Side chains at the interface of a minibinder and an SCP2 domain

We start with a helical minibinder of 75 residues, resting against the SCP2 sterol-binding domain-containing protein of a Chloroflexota bacterium. Every structure here is modelled, and every effect on binding is predicted from those structures rather than measured.

The target sequence is MPRVSSVAEVFAAMPQVFVPENAAGVNAVLQFDISGEGGGQWNVTVADKQVKVAEGAAASPTMVLAIAAGDYLAMINGESNPMNLFMQGKIKLTGDMQMALKMQSMFKMA

The starting binder is GHFEPKKKTPEEKEEIVKSMKLFFPEYFELYEEVKKIDVNDKKAMKKIYKKAEKLSGNKELGYDVVMNMVNNLSN

Predicted structure:
């Protein structure tokens, strides 16, 4: 993914970086709660090896990822290591942790 | 009330390590090596930093990973 300057750009790019080959059998709703300036809520539905991105909260998400906008952009742009963000408590994951693991392979974010 | 947070509690450290094992198994393997190493052993630490650089993609990010492991998780 090219360098991004806003969180909205990341979600606009998700269909373009989606890897259908890694999504076989996946039926999930991935909720992203991005806090702070430039943040918002996005939900990403993966089903039938297809992806749909929408703004807002999903009613019954499979998992929720919460992170501040600045930290999210730094991570996507390769300026922060996600392991460091986890060690600092800046990434919060709830819900289906196995689906959270699969998310890493379904999108070519870096 | 008015004290800054100092160090992570043992329970907080355990949760971070569980997450590392689940989401970042290669970093968990590195952490297991870091726990066994005398931080004053320059040769051993050099190998650790090289592994961290490879996992993280650059020297600066790798250094930060190792420093967090040593200072926040292993003490």
């Amino acid at each position: 993914m090219p360098r991004v300057s806003s969180v909205a750009e990341v979600f606009a790019a998700m269909p373009q970086v989606f890897v259908p080959e890694n999504a076989a059998g996946v039926n999930a709703v991935l909720q992203f709660d991005i806090s702070g300036e430039g943040g918002g809520q996005w939900n990403v539905t993966v089903a039938d090896k297809q992806v749909k991105v929408a703004e807002g909260a999903a009613a019954s998400p499979t998992m929720v990822l919460a992170i501040a906008a600045g930290d999210y952009l730094a991570m996507i742009n390769g300026e922060s290591n996600p392991m460091n963000l986890f060690m600092q408590g800046k990434i919060k994951l709830t819900g289906d942790m196995q689906m959270a693991l699969k998310m890493q392979s379904m999108f070519k974010m870096a | 009330g008015h004290f800054e947070p100092k160090k992570k509690t043992p329970e907080e450290k355990e949760e971070i390590v569980k997450s590392m094992k689940l989401f970042f198994p290669e970093y968990f393997e590195l952490y297991e090596e870091v726990k066994k190493i005398d931080v004053n052993d320059k040769k051993a630490m050099k190998k650790i930093y090289k592994k961290a650089e490879k996992l993280s993609g650059n020297k600066e990010l790798g250094y930060d990973v190792v420093m967090n492991m040593v200072n926040n998780l292993s003490n």

Binder residues Ile16, Ser19, Met20 and Phe24 cover a greasy patch made of the target's Pro82, Met83, Phe86 and Met87. Next door, the binder's Leu22 and Phe23 meet the target's Met97 and Leu101. Its Tyr27 and Ser56 hydrogen bond to the target's Asn81, and its Asn68 to Asn84. Every residue I name above 75 belongs to the target, and the rest to the binder. We compare each variant with the best design so far, which I call the reference.

We begin with lysine 8 to tyrosine, and the predicted grip on the target neither tightens nor loosens. Lys8, in a loop, only grazes Met87. The tyrosine hydrogen bonds to that residue's backbone, and the binder's Glu4 gains a salt bridge with Lys90, but these additions bring no clear benefit.

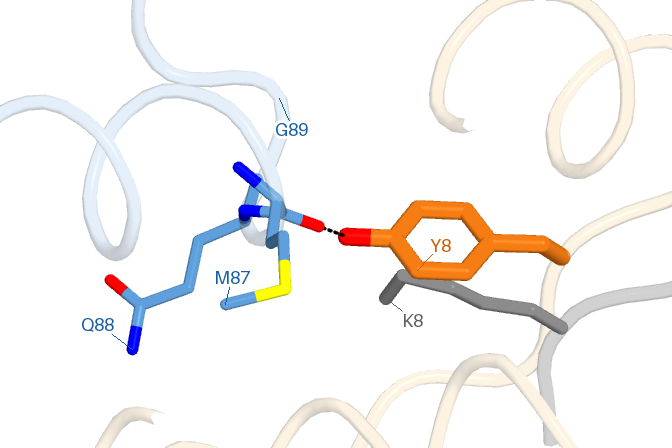
Lysine 8 to tyrosine near Met87, with the old side chain gray, the new one orange and target residues blue. These views use one predicted model apiece and draw its polar contacts as dashes; the text goes by what most predictions agree on, which may be fewer bonds.

Following phenylalanine 24 to tyrosine, the binder is expected to bind about as strongly as before. Both rings lie against Pro82, Met83 and Phe86 from the loop after the binder's first helix, so the extra hydroxyl seems merely tolerated.

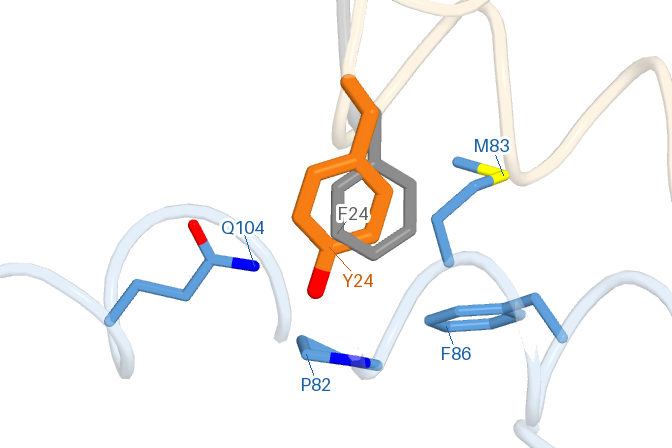
Phenylalanine 24 to tyrosine, with Pro82, Met83 and Phe86.

The phenylalanine 23 to tryptophan variant is much like the reference in computed binding. From the first helix, the larger ring touches the same Leu93, Met97, Ala100 and Leu101. Extra bulk finds no new partner here.

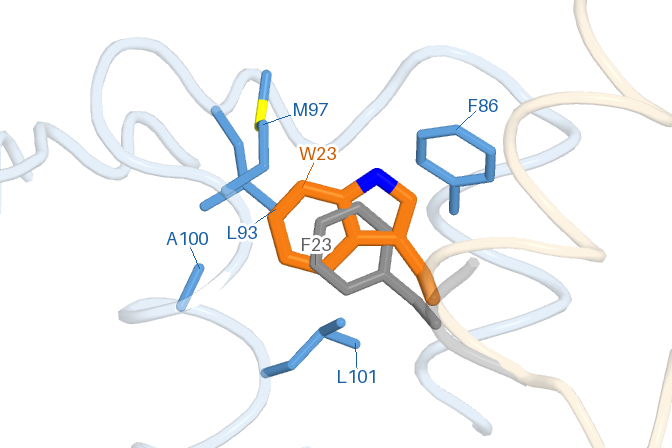
Phenylalanine 23 to tryptophan, among Leu93, Met97, Ala100 and Leu101.

By prediction, phenylalanine 23 to leucine boosts affinity greatly. Yet of the ring's partners, leucine keeps only Leu101, while Asn72 replaces Leu73 against Met87. The contacts alone do not explain the gain. Perhaps a compact, branched side chain lets the helix settle more comfortably than a ring does. This variant becomes the reference.

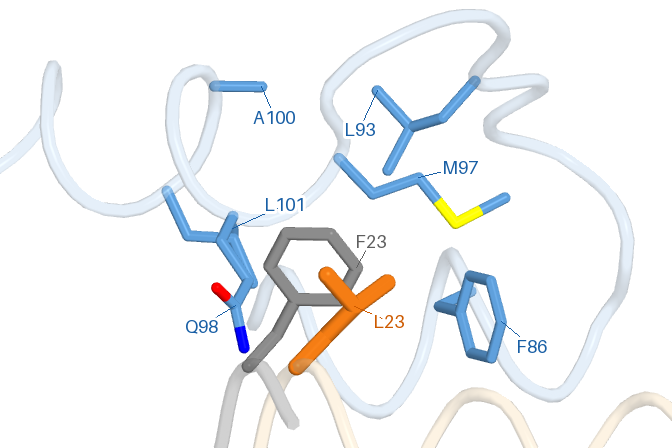
Phenylalanine 23 to leucine, with Leu93, Met97 and Leu101.

If we take that leucine 23 to tyrosine, predicted affinity falls sharply. Where leucine rests on Leu101, the tyrosine variant gives no reliable bound arrangement to inspect. All three aromatics have now fared worse than leucine, which suggests that shape matters in this hydrophobic spot. We keep Leu23.

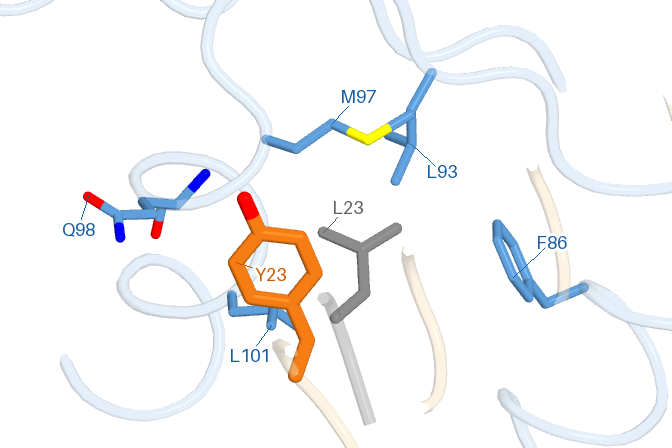
Leucine 23 to tyrosine, near Met97 and Leu101.

With phenylalanine 24 to methionine, the modelled grip loosens. Methionine still reaches Pro82 and Met83 but loses Phe86. A flat ring, whether phenylalanine or tyrosine, apparently spans this patch better than a flexible chain, so Phe24 stays.

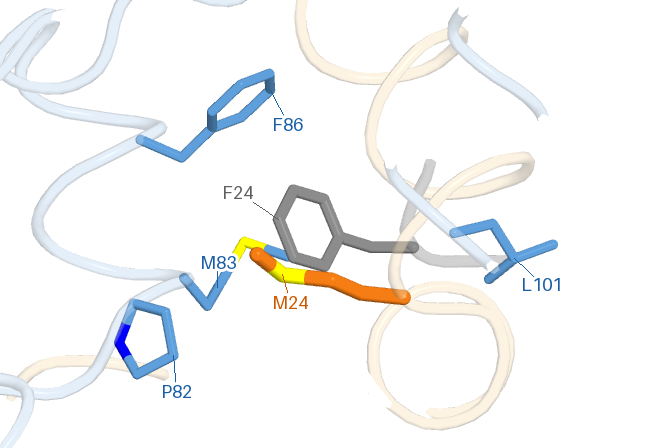
Phenylalanine 24 to methionine, beside Pro82, Met83 and Phe86.

After asparagine 68 to lysine, the binder is predicted to bind far more weakly. Asn68, on the fourth helix, hydrogen bonds to Asn84 and touches Met87. Lysine lies along Met87 and Gln88 and gives up that bond. The backbone bond from the binder's Leu61 to Asn84 goes too, and a new bond from its Asp64 seems a poor substitute. The short amide probably holds this helix in register, and we keep it.

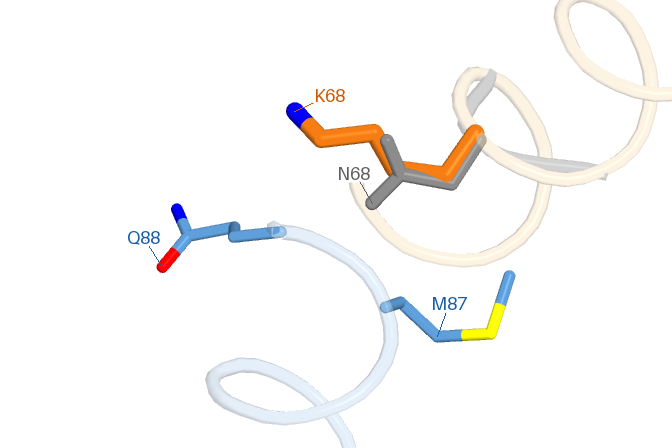
Asparagine 68 to lysine near Met87 and Gln88, with the old binder laid onto the new pose.

The leucine 61 to tryptophan variant is a stronger predicted binder than the reference. Leu61, also on the fourth helix, covers Ser80 and Asn81. Tryptophan keeps those contacts and the backbone bond to Asn84, and extends over Gly78 and Glu79. Its broad face plausibly suits this stretch of target loop, and we carry it forward.

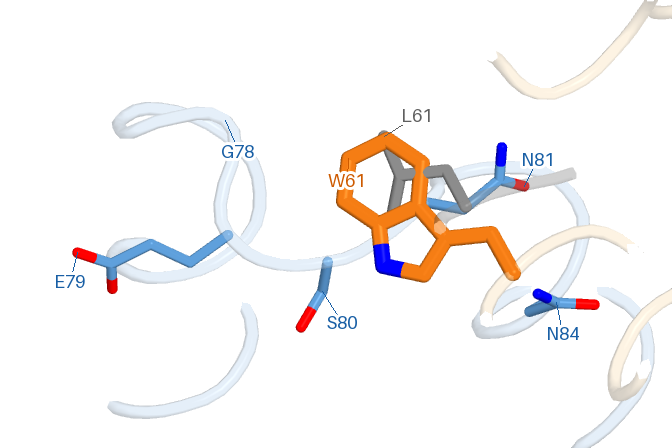
Leucine 61 to tryptophan, along Gly78, Glu79, Ser80 and Asn81.

Serine 56 to threonine probably lowers affinity, according to the calculation. In the current reference, this serine on the third helix only brushes Asn81, and threonine does the same, so the contacts offer no explanation. The serine remains.

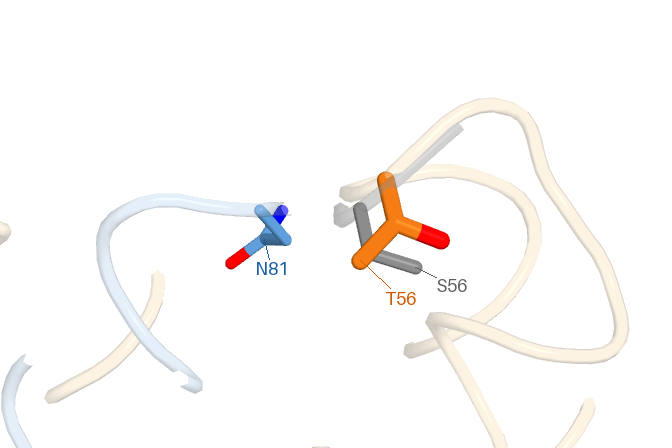
Serine 56 to threonine, next to Asn81.

Now we return to lysine 8 to tyrosine, and on this reference affinity is expected to drop steeply. Lys8 by now has its own hydrogen bond to the backbone of Met87. Tyrosine bonds to the backbones of Met87 and Gly89, while the binder's His2 and Glu4 engage Gln88 and Lys90. But Ile16, Met20 and Asn72 all leave Met87, and only Leu73 arrives. I infer that the new polar contacts cost valuable packing. A swap that was neutral in one setting can hurt in another, and we retain lysine.

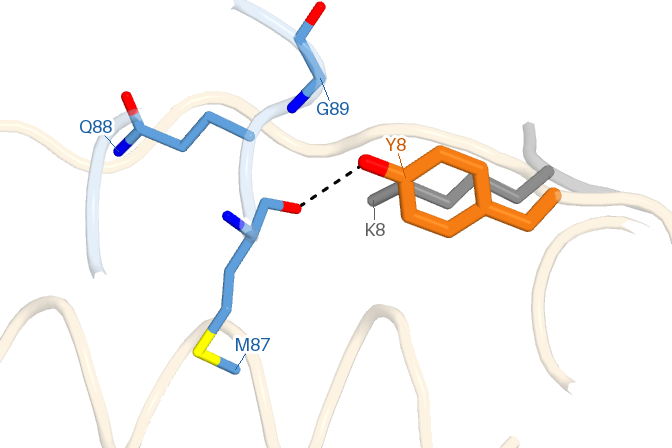
Lysine 8 to tyrosine, with Met87, Gln88 and Gly89.

For tyrosine 27 to phenylalanine, the computed grip loosens a great deal. The ring, on the second helix, still lies against Met83, but without the hydroxyl it cannot hydrogen bond to Asn81. So small a change points strongly to that bond as an anchor. Tyr27 stays.

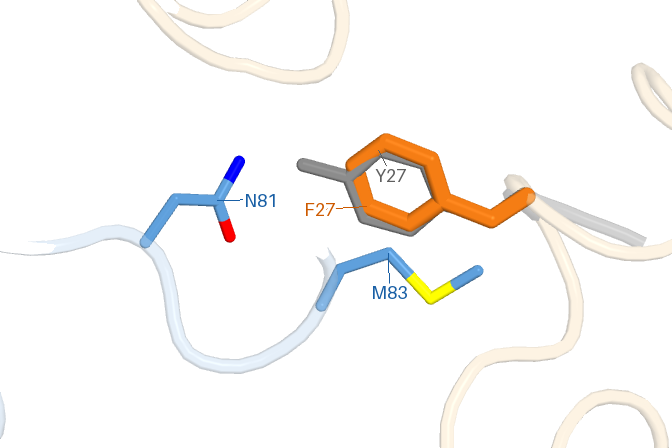
Tyrosine 27 to phenylalanine, beside Asn81 and Met83.

Following serine 19 to lysine, the binder is predicted to bind more strongly. Serine, on the first helix, touches only Phe86. Lysine keeps that contact, adds Met97 and hydrogen bonds to the backbone of Leu93. It likely works in two ways, laying its carbon chain on hydrophobic neighbours while its amine reaches a carbonyl. This is our new reference.

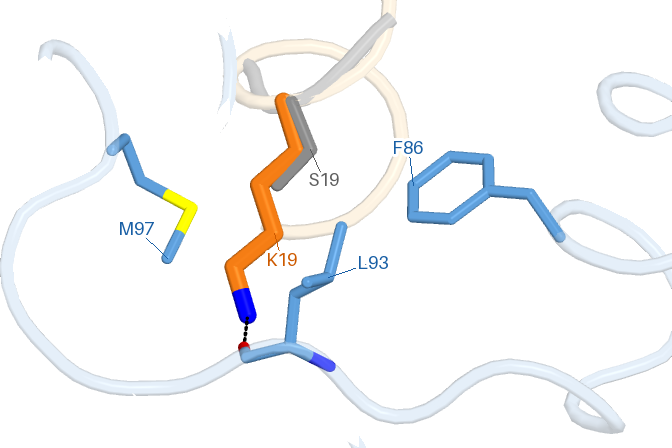
Serine 19 to lysine, among Phe86, Leu93 and Met97.

The phenylalanine 24 to proline variant is a far weaker binder in the prediction. No trustworthy complex emerges, so we cannot read new contacts. Proline removes the aromatic ring that covers Pro82, Met83 and Phe86 and also constrains the backbone, and either could be responsible. We keep phenylalanine.

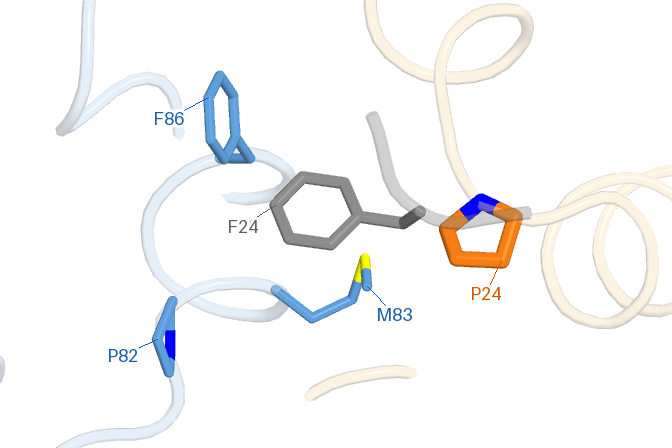
Phenylalanine 24 to proline, near Pro82, Met83 and Phe86.

Phenylalanine 3 to serine probably leaves modelled affinity unchanged. Neither side chain, in the loop at the binder's amino terminus, makes lasting contact with the target, so the ring seems dispensable. The reference stands.

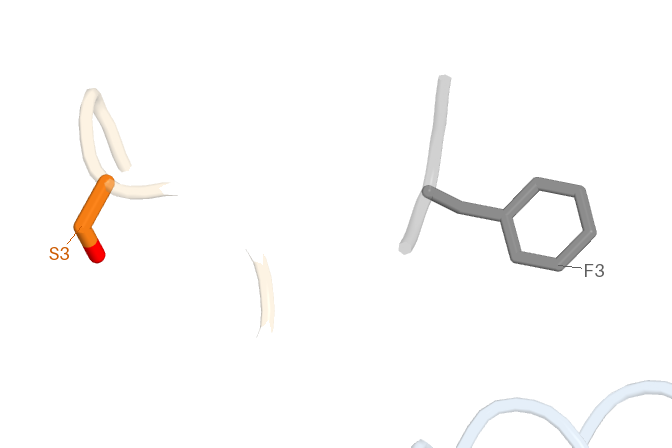
Phenylalanine 3 to serine, with the old binder laid onto the new pose and no target residue close enough to draw.

With phenylalanine 3 to tyrosine, predicted affinity stays put. The added hydroxyl finds no steady partner either, consistent with a position outside the working interface, and we leave it alone.

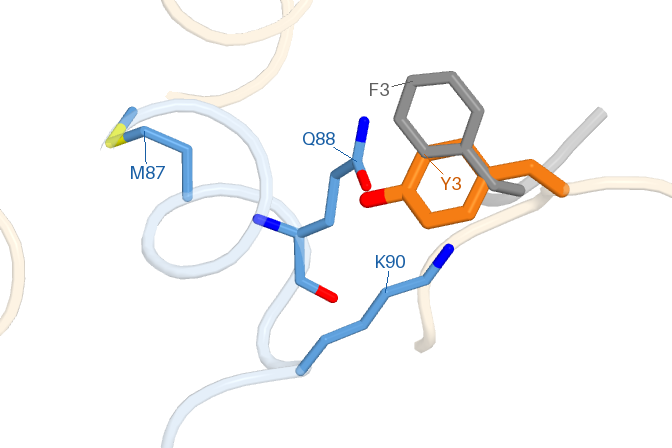
Phenylalanine 3 to tyrosine, with Met87, Gln88 and Lys90.

For methionine 69 to leucine, the computed grip is about the same. Both side chains, on the fourth helix, just skim Met83 and Met87. Trading one hydrophobic residue for another at this margin seems to matter little, and methionine stays.

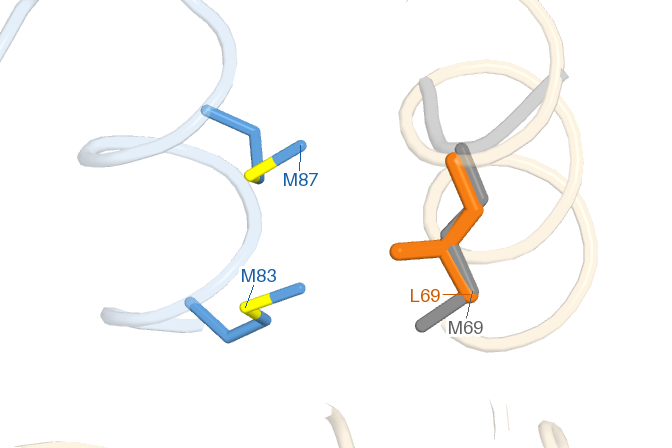
Methionine 69 to leucine, near Met83 and Met87.

After tryptophan 61 to tyrosine, the binder is expected to bind more weakly. Tyrosine hydrogen bonds to the backbones of Gly78, Glu79 and Ser80 and preserves the backbone bond to Asn84, but its packing shrinks to Ser80 and Asn81, just as with leucine. Broad coverage of this loop appears to be worth more than added hydrogen bonds, so we keep tryptophan.

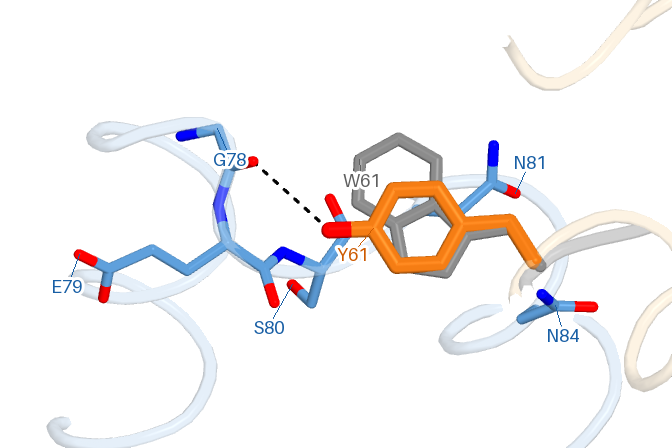
Tryptophan 61 to tyrosine, along Gly78, Glu79, Ser80 and Asn81.

The best design overall therefore carries three swaps: phenylalanine 23 to leucine, leucine 61 to tryptophan and serine 19 to lysine. Its interface is modelled with confidence, and it is predicted to bind far better than the starting design.

Its sequence is GHFEPKKKTPEEKEEIVKKMKLLFPEYFELYEEVKKIDVNDKKAMKKIYKKAEKLSGNKEWGYDVVMNMVNNLSN

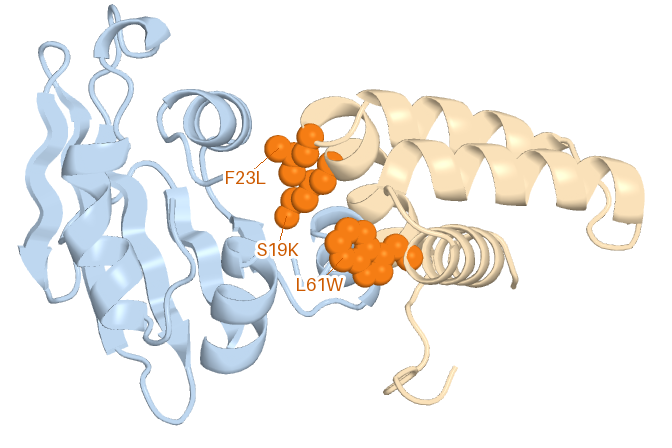
The whole final complex, with the target pale blue, the binder pale orange and the side chains that differ from the start as orange spheres.

So what does this target want from a binder? The predictions favor hydrophobic cover over Pro82, Met83, Phe86 and Met87, supplied by Ile16, Met20 and an aromatic ring at binder position 24. They favor a compact leucine at 23 against Ala100 and Leu101, a lysine at 19 long enough to reach the backbone of Leu93, and a broad tryptophan at 61 over the loop from Gly78 to Asn81. They also favor two polar anchors, the Tyr27 hydroxyl on Asn81 and the Asn68 amide on Asn84.

The predictions argue against rings at 23, methionine or proline at 24, threonine at 56 and the loss of either anchor, while positions 3 and 69 seem indifferent to the swaps tried. And as tyrosine at 8 and 61 suggests, they give us no reason to chase extra hydrogen bonds at the expense of packing.